# Side-chain preferences at the interface of a minibinder and a CsbD family protein

A lone tryptophan sits in a loop of the target, an otherwise largely helical CsbD family protein from the Mycobacterium simiae complex. Before it runs a valine-rich stretch, and after it a long region crowded with alanines and charged residues.

Target sequence: MVDIIRGVVDDVVGKAKEVVGTVAGRNDWITEGQAQQDKAEALRNATKKEAQADKARAEAKIHEARQRAEQN

Starting minibinder, 93 residues: SKELEEIVQTLINAVETVRAAIEKQLDAAPDPNSVRTKKLREIIDDLDKLLSSLYDMKKKVEEGGEEAEKKVQFEAIDAIKDFWDILIKLAAA

Computed backbone of the complex, before any changes:
């Protein structure tokens, strides 16, 4: 269990750094024209979807570990 | 256990890092009342609640005991899920 928790923590920490960097970059685009605002929205949507997919993968790892622990 | 203590401390450090980055965004915000700024403050509140839970977990694992260790393992899983949800909210902000 603890080994899986460590792996999932490393995954979420890595995603946290990625999301922070992406959000910081968006601040530079707030005052730009419409084309840059459309690009920022597309990036928000892509980053959100990627984080959701990563979360689903992490939940699958946790679920597998819980099932193994309960069956033993 | 020492490993679980390190895991909880790693989560605390990551959450505080995200919180600090959001505070920088808020300090630089041209409009403190924008929809985005209000969402960022909401995320700060979520992070503060998560930090409170993580510090409680840190205290439990430092005190030790088999029951505390087992409980903190499950609490860590819940904290990771909460952190992930906060990151998704931040990504959309």

All structures and changes in binding described here were computed, and none was measured experimentally.

Initially, binder helix 1 lay along the target from V2 to V20, while helix 3 touched both this hydrophobic stretch and the region from T47 to R66. Each round applied substitutions to the working design, the best sequence found up to that point.

## The target's N-terminal helix and its neighbours

Round 1 combined L11Y and A76R, and the bottom line was far poorer predicted binding. Binder L11 had rested on target V9, and A76 had grazed target I5. The variant could not be placed reliably, so its contacts are unknown. Either larger side chain may have crowded this hydrophobic surface, and both were discarded.

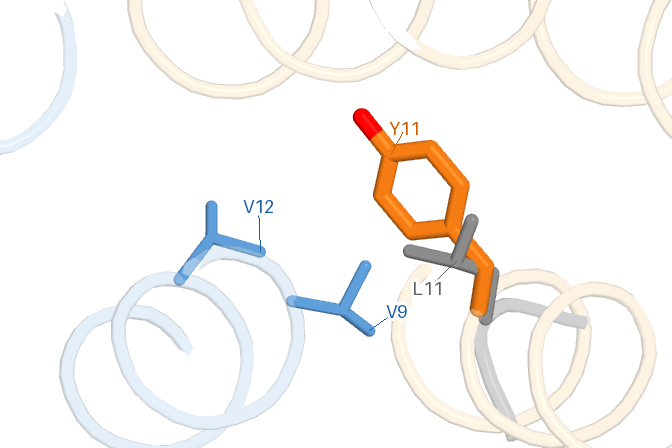
Binder L11Y beside target V9 and V12, with the old side chain gray, the new one orange and target residues blue. These views use one predicted model apiece and draw its polar contacts as dashes; only those that persist from model to model count as bonds in the text.

After E3A and L11D in round 2, predicted affinity stood about level with that of the working design. Alanine gave up a salt bridge to target R6 but also removed a negative charge near target D3, effects that may have cancelled. Aspartate still lay against target V9, suggesting that binder position 11 did not strictly require leucine. Neither substitution was kept.

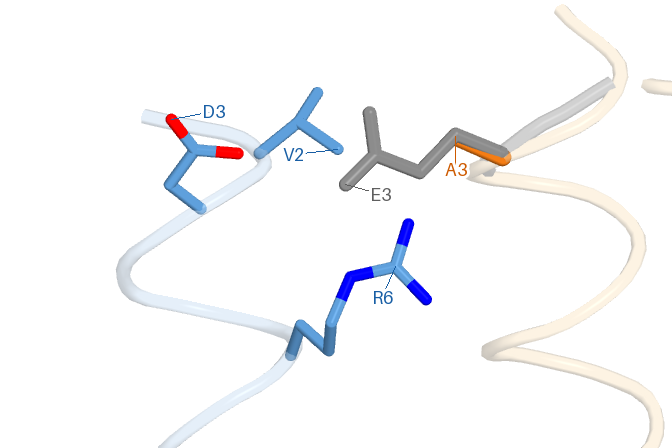
Binder E3A with target V2, D3 and R6.

The Q73L variant of round 3 gave approximate parity in predicted affinity and was set aside. On binder helix 3, glutamine had touched target V2 and I5, whereas leucine touched M1 and V2, apparently trading one hydrophobic partner for another.

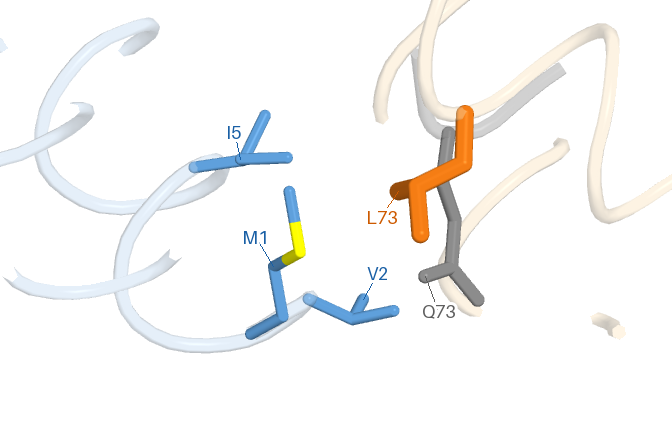
Binder Q73L with target M1, V2 and I5.

Following I77M and K81I in round 4, the binder was predicted to bind more strongly. Methionine kept the contacts with target M1, I5 and I62 and also reached R66. Binder K81 had held a positive charge near that arginine, whereas isoleucine settled against target I62, and binder D78 gained a salt bridge to target R66. Reduced repulsion and better packing could both have contributed, and the pair entered the working design together.

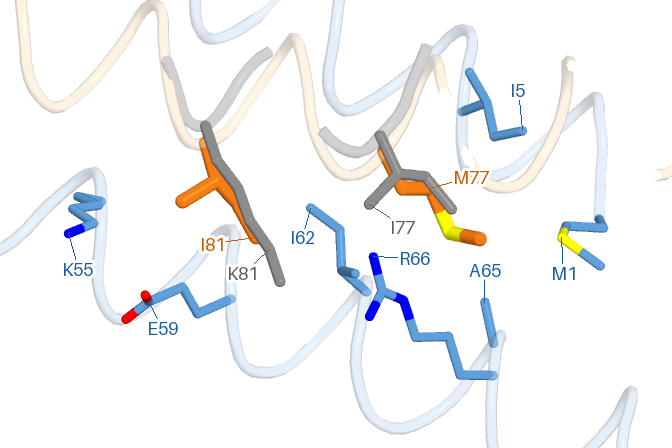
Binder I77M and K81I among target residues including M1, I5, I62 and R66.

Round 5 introduced E3K and R36A, a variant one would expect to bind about as tightly as the working design. Lysine retained the contact with target V2 and ended the charge conflict with D3, while alanine on binder helix 2 lost only glancing contacts with target V23 and R26. The substitutions may have been individually neutral or have offset each other, and neither was retained.

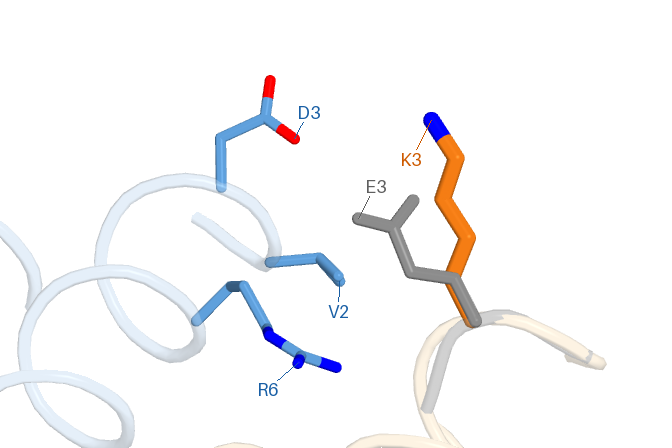
Binder E3K with target V2, D3 and R6.

## The edges of the helical interface

For Q25E in round 6, the upshot was essentially unaffected predicted binding. Glutamine, late in binder helix 1, had only brushed target V23 and A24. Glutamate lay against target A24 and hydrogen-bonded to the backbone of G25, but these added contacts brought no evident benefit, and glutamine stayed.

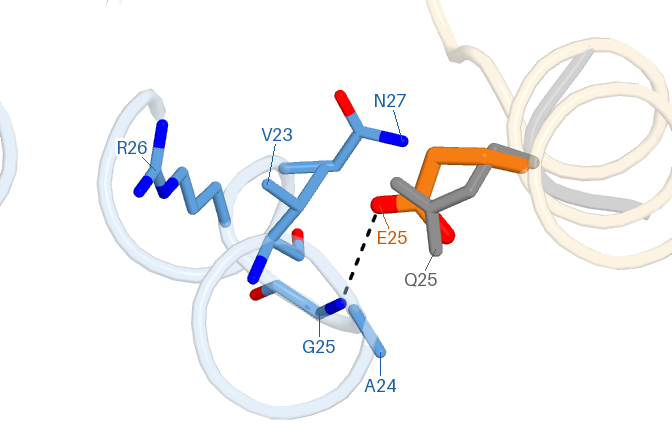
Binder Q25E beside target residues V23 through N27.

Modelled affinity after F74Y and F83L in round 7 remained close to that of the working design. Tyrosine kept target M1 and R66 but lost A69, and leucine kept target V12 but lost A16. The two alanine contacts thus appeared dispensable in this combination, which was not adopted.

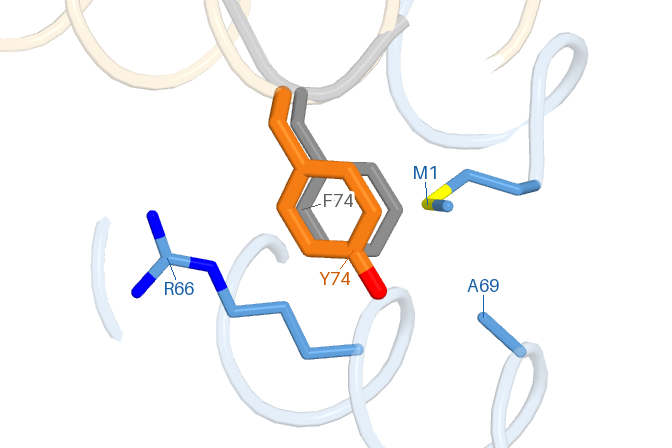
Binder F74Y with target M1, R66 and A69.

In round 8, T10I with A28Q also yielded rough parity in computed affinity. Isoleucine added target R6 to the existing contact with V9, while binder position 28 found no stable partner as either residue. Both helix 1 substitutions were dropped.

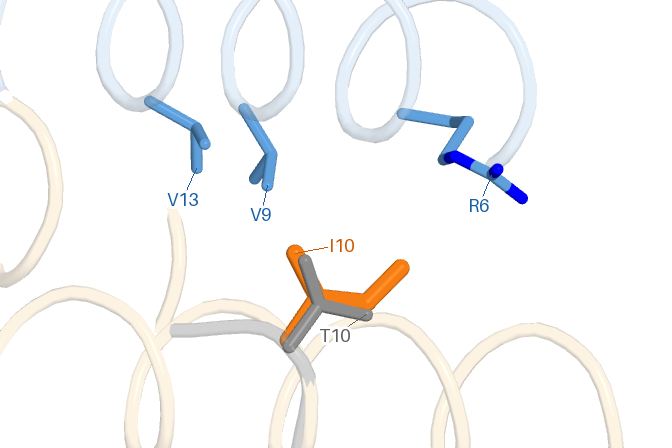
Binder T10I with target R6, V9 and V13.

Following A28L and F74Q in round 9, the binder was predicted to bind about as strongly as before. Leucine just reached the target's tryptophan, W29. Glutamine replaced aromatic packing against target M1, R66 and A69 with hydrogen bonds to R66, so polar contacts could apparently stand in for the ring. The working design was left unchanged.

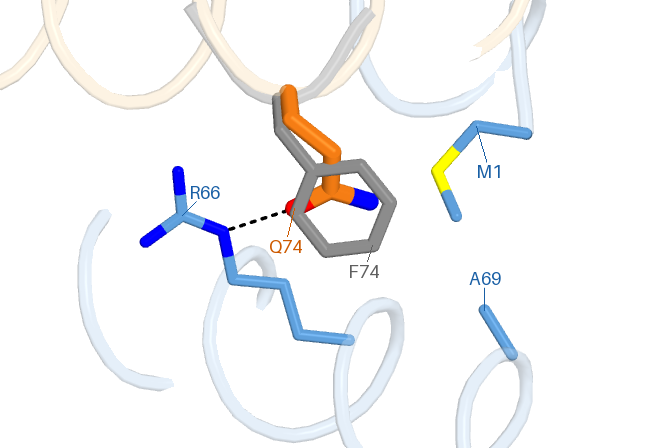
Binder F74Q with target M1, R66 and A69.

## The groove between the target helices and its two ends

Round 10 paired F83L with W84Y, and one would expect this variant to bind more tightly than the working design. Binder W84 had spanned target D11 and V12 on one side and D54, K55 and A58 on the other, with a hydrogen bond to the A51 backbone. Tyrosine still bridged the groove, but exchanged target D11 for K15 and bonded to the V12 backbone instead. Leucine again touched only target V12. Since F83L had brought no gain in round 7, tyrosine was the likelier cause, although neither was tested alone. Both were carried forward.

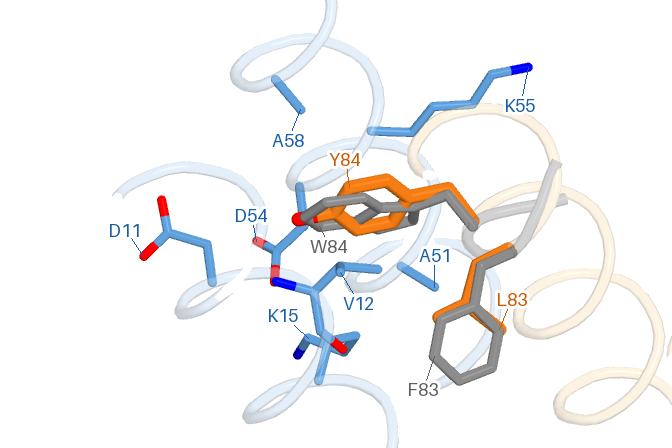
Binder W84Y and F83L among target residues including V12, K15, A51, D54 and K55.

Round 11 tested E3K alone, and the result was improved predicted binding. Like glutamate, lysine touched target V2, but it also formed a salt bridge with target D3, a plausible source of the gain. That bridge had been absent in round 5, where R36A accompanied the substitution and binder positions 83 and 84 differed, so the benefit seemed to depend on context. E3K joined the working design.

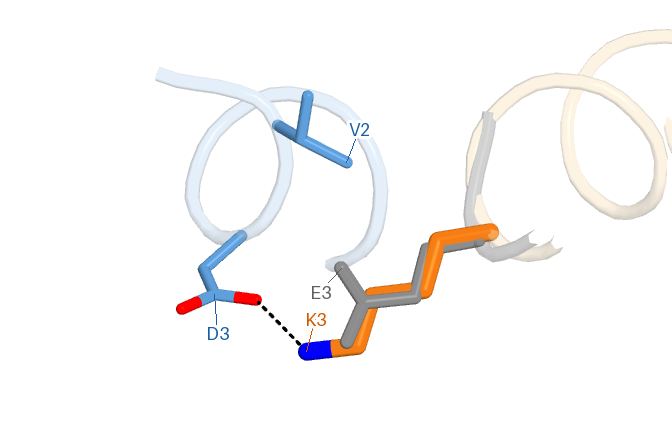
Binder E3K with target V2 and D3.

After P30R and A91V in round 12, predicted affinity stood far below that of the working design. P30, in a binder loop, had rested against target W29, whereas arginine found no lasting partner, and binder Q25 and A29 also lost hold of the tryptophan. Valine kept target T47 and K48 but lacked alanine's backbone hydrogen bond to R26. Either substitution could have loosened the grip on this region, and both were rejected.

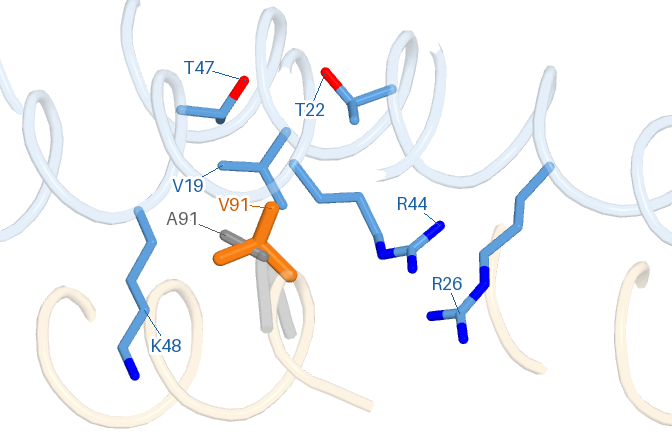
Binder A91V among target residues including R26, T47 and K48.

The E6D and Y84W variant of round 13 gave a large loss in predicted affinity and was discarded. Binder position 6 only skimmed target R6 with either acid. Tryptophan returned to its earlier arrangement, bonding to the target A51 backbone and giving up the K15 contact and V12 hydrogen bond. This pointed again to a preference for tyrosine, without excluding a cost from E6D.

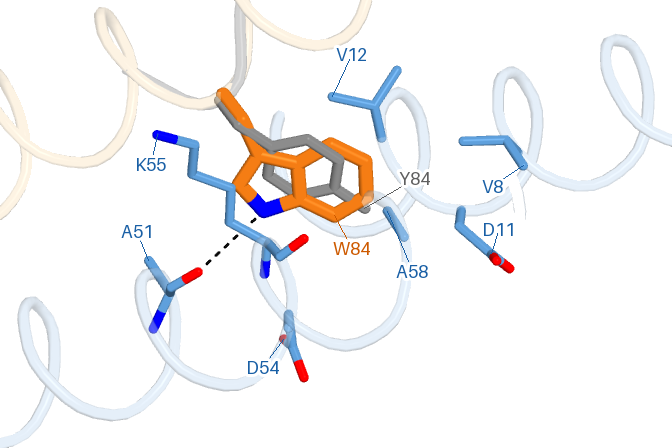
Binder Y84W among target residues including D11, V12, A51 and K55.

Following Y84F and A91L in round 14, the binder was predicted to bind more weakly. Phenylalanine preserved tyrosine's packing partners but, having no hydroxyl, lost the hydrogen bond to target V12. Leucine reached target V19 and T22 yet, like valine, forfeited the backbone bond to R26. Either missing bond might explain the decline, and the pair was not kept.

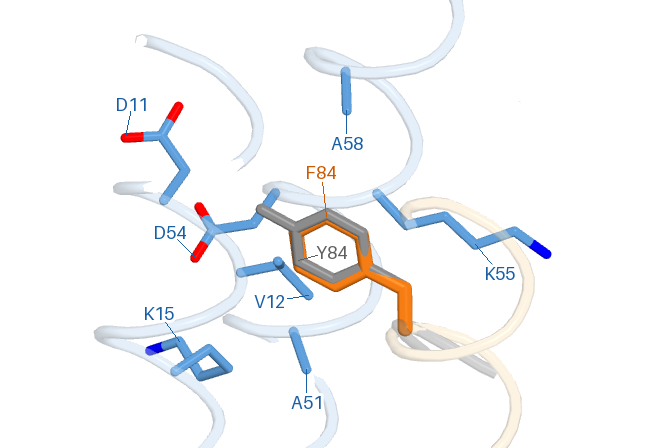
Binder Y84F among target residues including V12, K15, D54 and A58.

## The valine-rich face and the flanking contacts

Round 15 brought A21I and I80V, with which one would expect binding about as tight as that of the working design. Binder position 21 still met target V20, and position 80 still met target V8, V9 and V12. This surface seemed to tolerate modest changes in aliphatic size, and neither substitution was adopted.

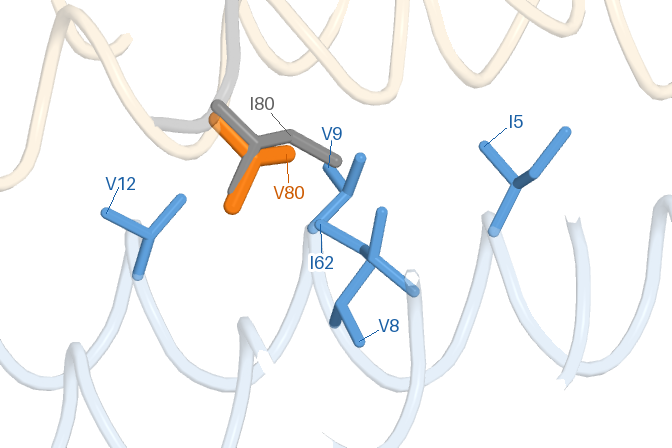
Binder I80V with target I5, V8, V9, V12 and I62.

Round 16 isolated I80V, and the verdict was again essentially unaffected predicted binding. Valine reached the same target valines as isoleucine despite being one carbon smaller, and the matching outcome implied that A21I had also mattered little. Isoleucine remained at binder position 80.

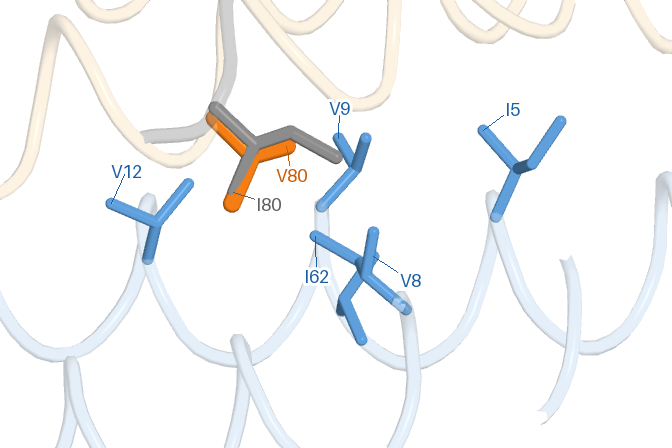
Binder I80V beside target V8, V9 and V12, with I5 and I62 also drawn.

Predicted affinity after T37Y and D78W in round 17 fell below that of the working design. Position 37, on binder helix 2, made only marginal contact with target W29 as either residue. Tryptophan at 78 abolished the salt bridge to target R66 without finding a stable contact, and binder F74 also lost that arginine. Disruption around target R66 was the more plausible cause, though it was not isolated, and both substitutions were dropped.

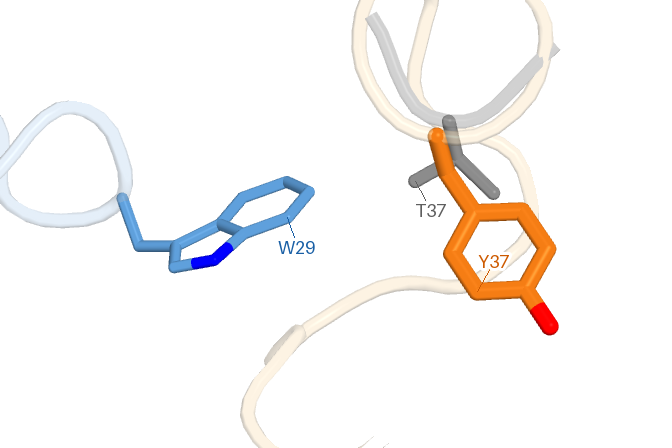
Binder T37Y with target W29.

## The interface as a whole

The best design was the one reached in round 11. It carried E3K, I77M, K81I, F83L and W84Y and was predicted to bind far better than the starting minibinder, with a confidently modelled interface.

Final sequence: SKKLEEIVQTLINAVETVRAAIEKQLDAAPDPNSVRTKKLREIIDDLDKLLSSLYDMKKKVEEGGEEAEKKVQFEAMDAIIDLYDILIKLAAA

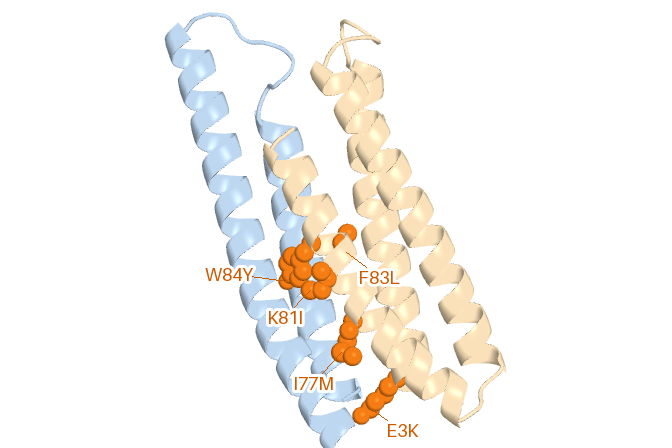
The final complex, with the target pale blue, the binder pale orange and side chains that differ from the start as orange spheres.

The predictions favored a largely aliphatic surface along the target's valine-rich helix, supplied by binder residues such as I7, V18, I80, L87 and L90, with polar groups placed precisely around it. At binder position 84 they favored tyrosine, whose ring spanned the groove while its hydroxyl could reach the target V12 backbone. Near target I62 and R66 they favored hydrophobic side chains at binder positions 77 and 81 and an acid at 78. Opposite target D3 they favored lysine at binder position 3. Positions 73, 74 and 80 of the binder tolerated the alternatives tried.

The features to avoid were less certain, because every predicted loss came from paired substitutions. The models argued against adding bulk at binder positions 11 and 76 together, placing a positive charge at 81, or removing the acid at 78 or the tyrosine at 84. They also favored keeping binder P30 against target W29, and a small alanine at binder position 91, where both larger replacements lacked the backbone hydrogen bond to target R26.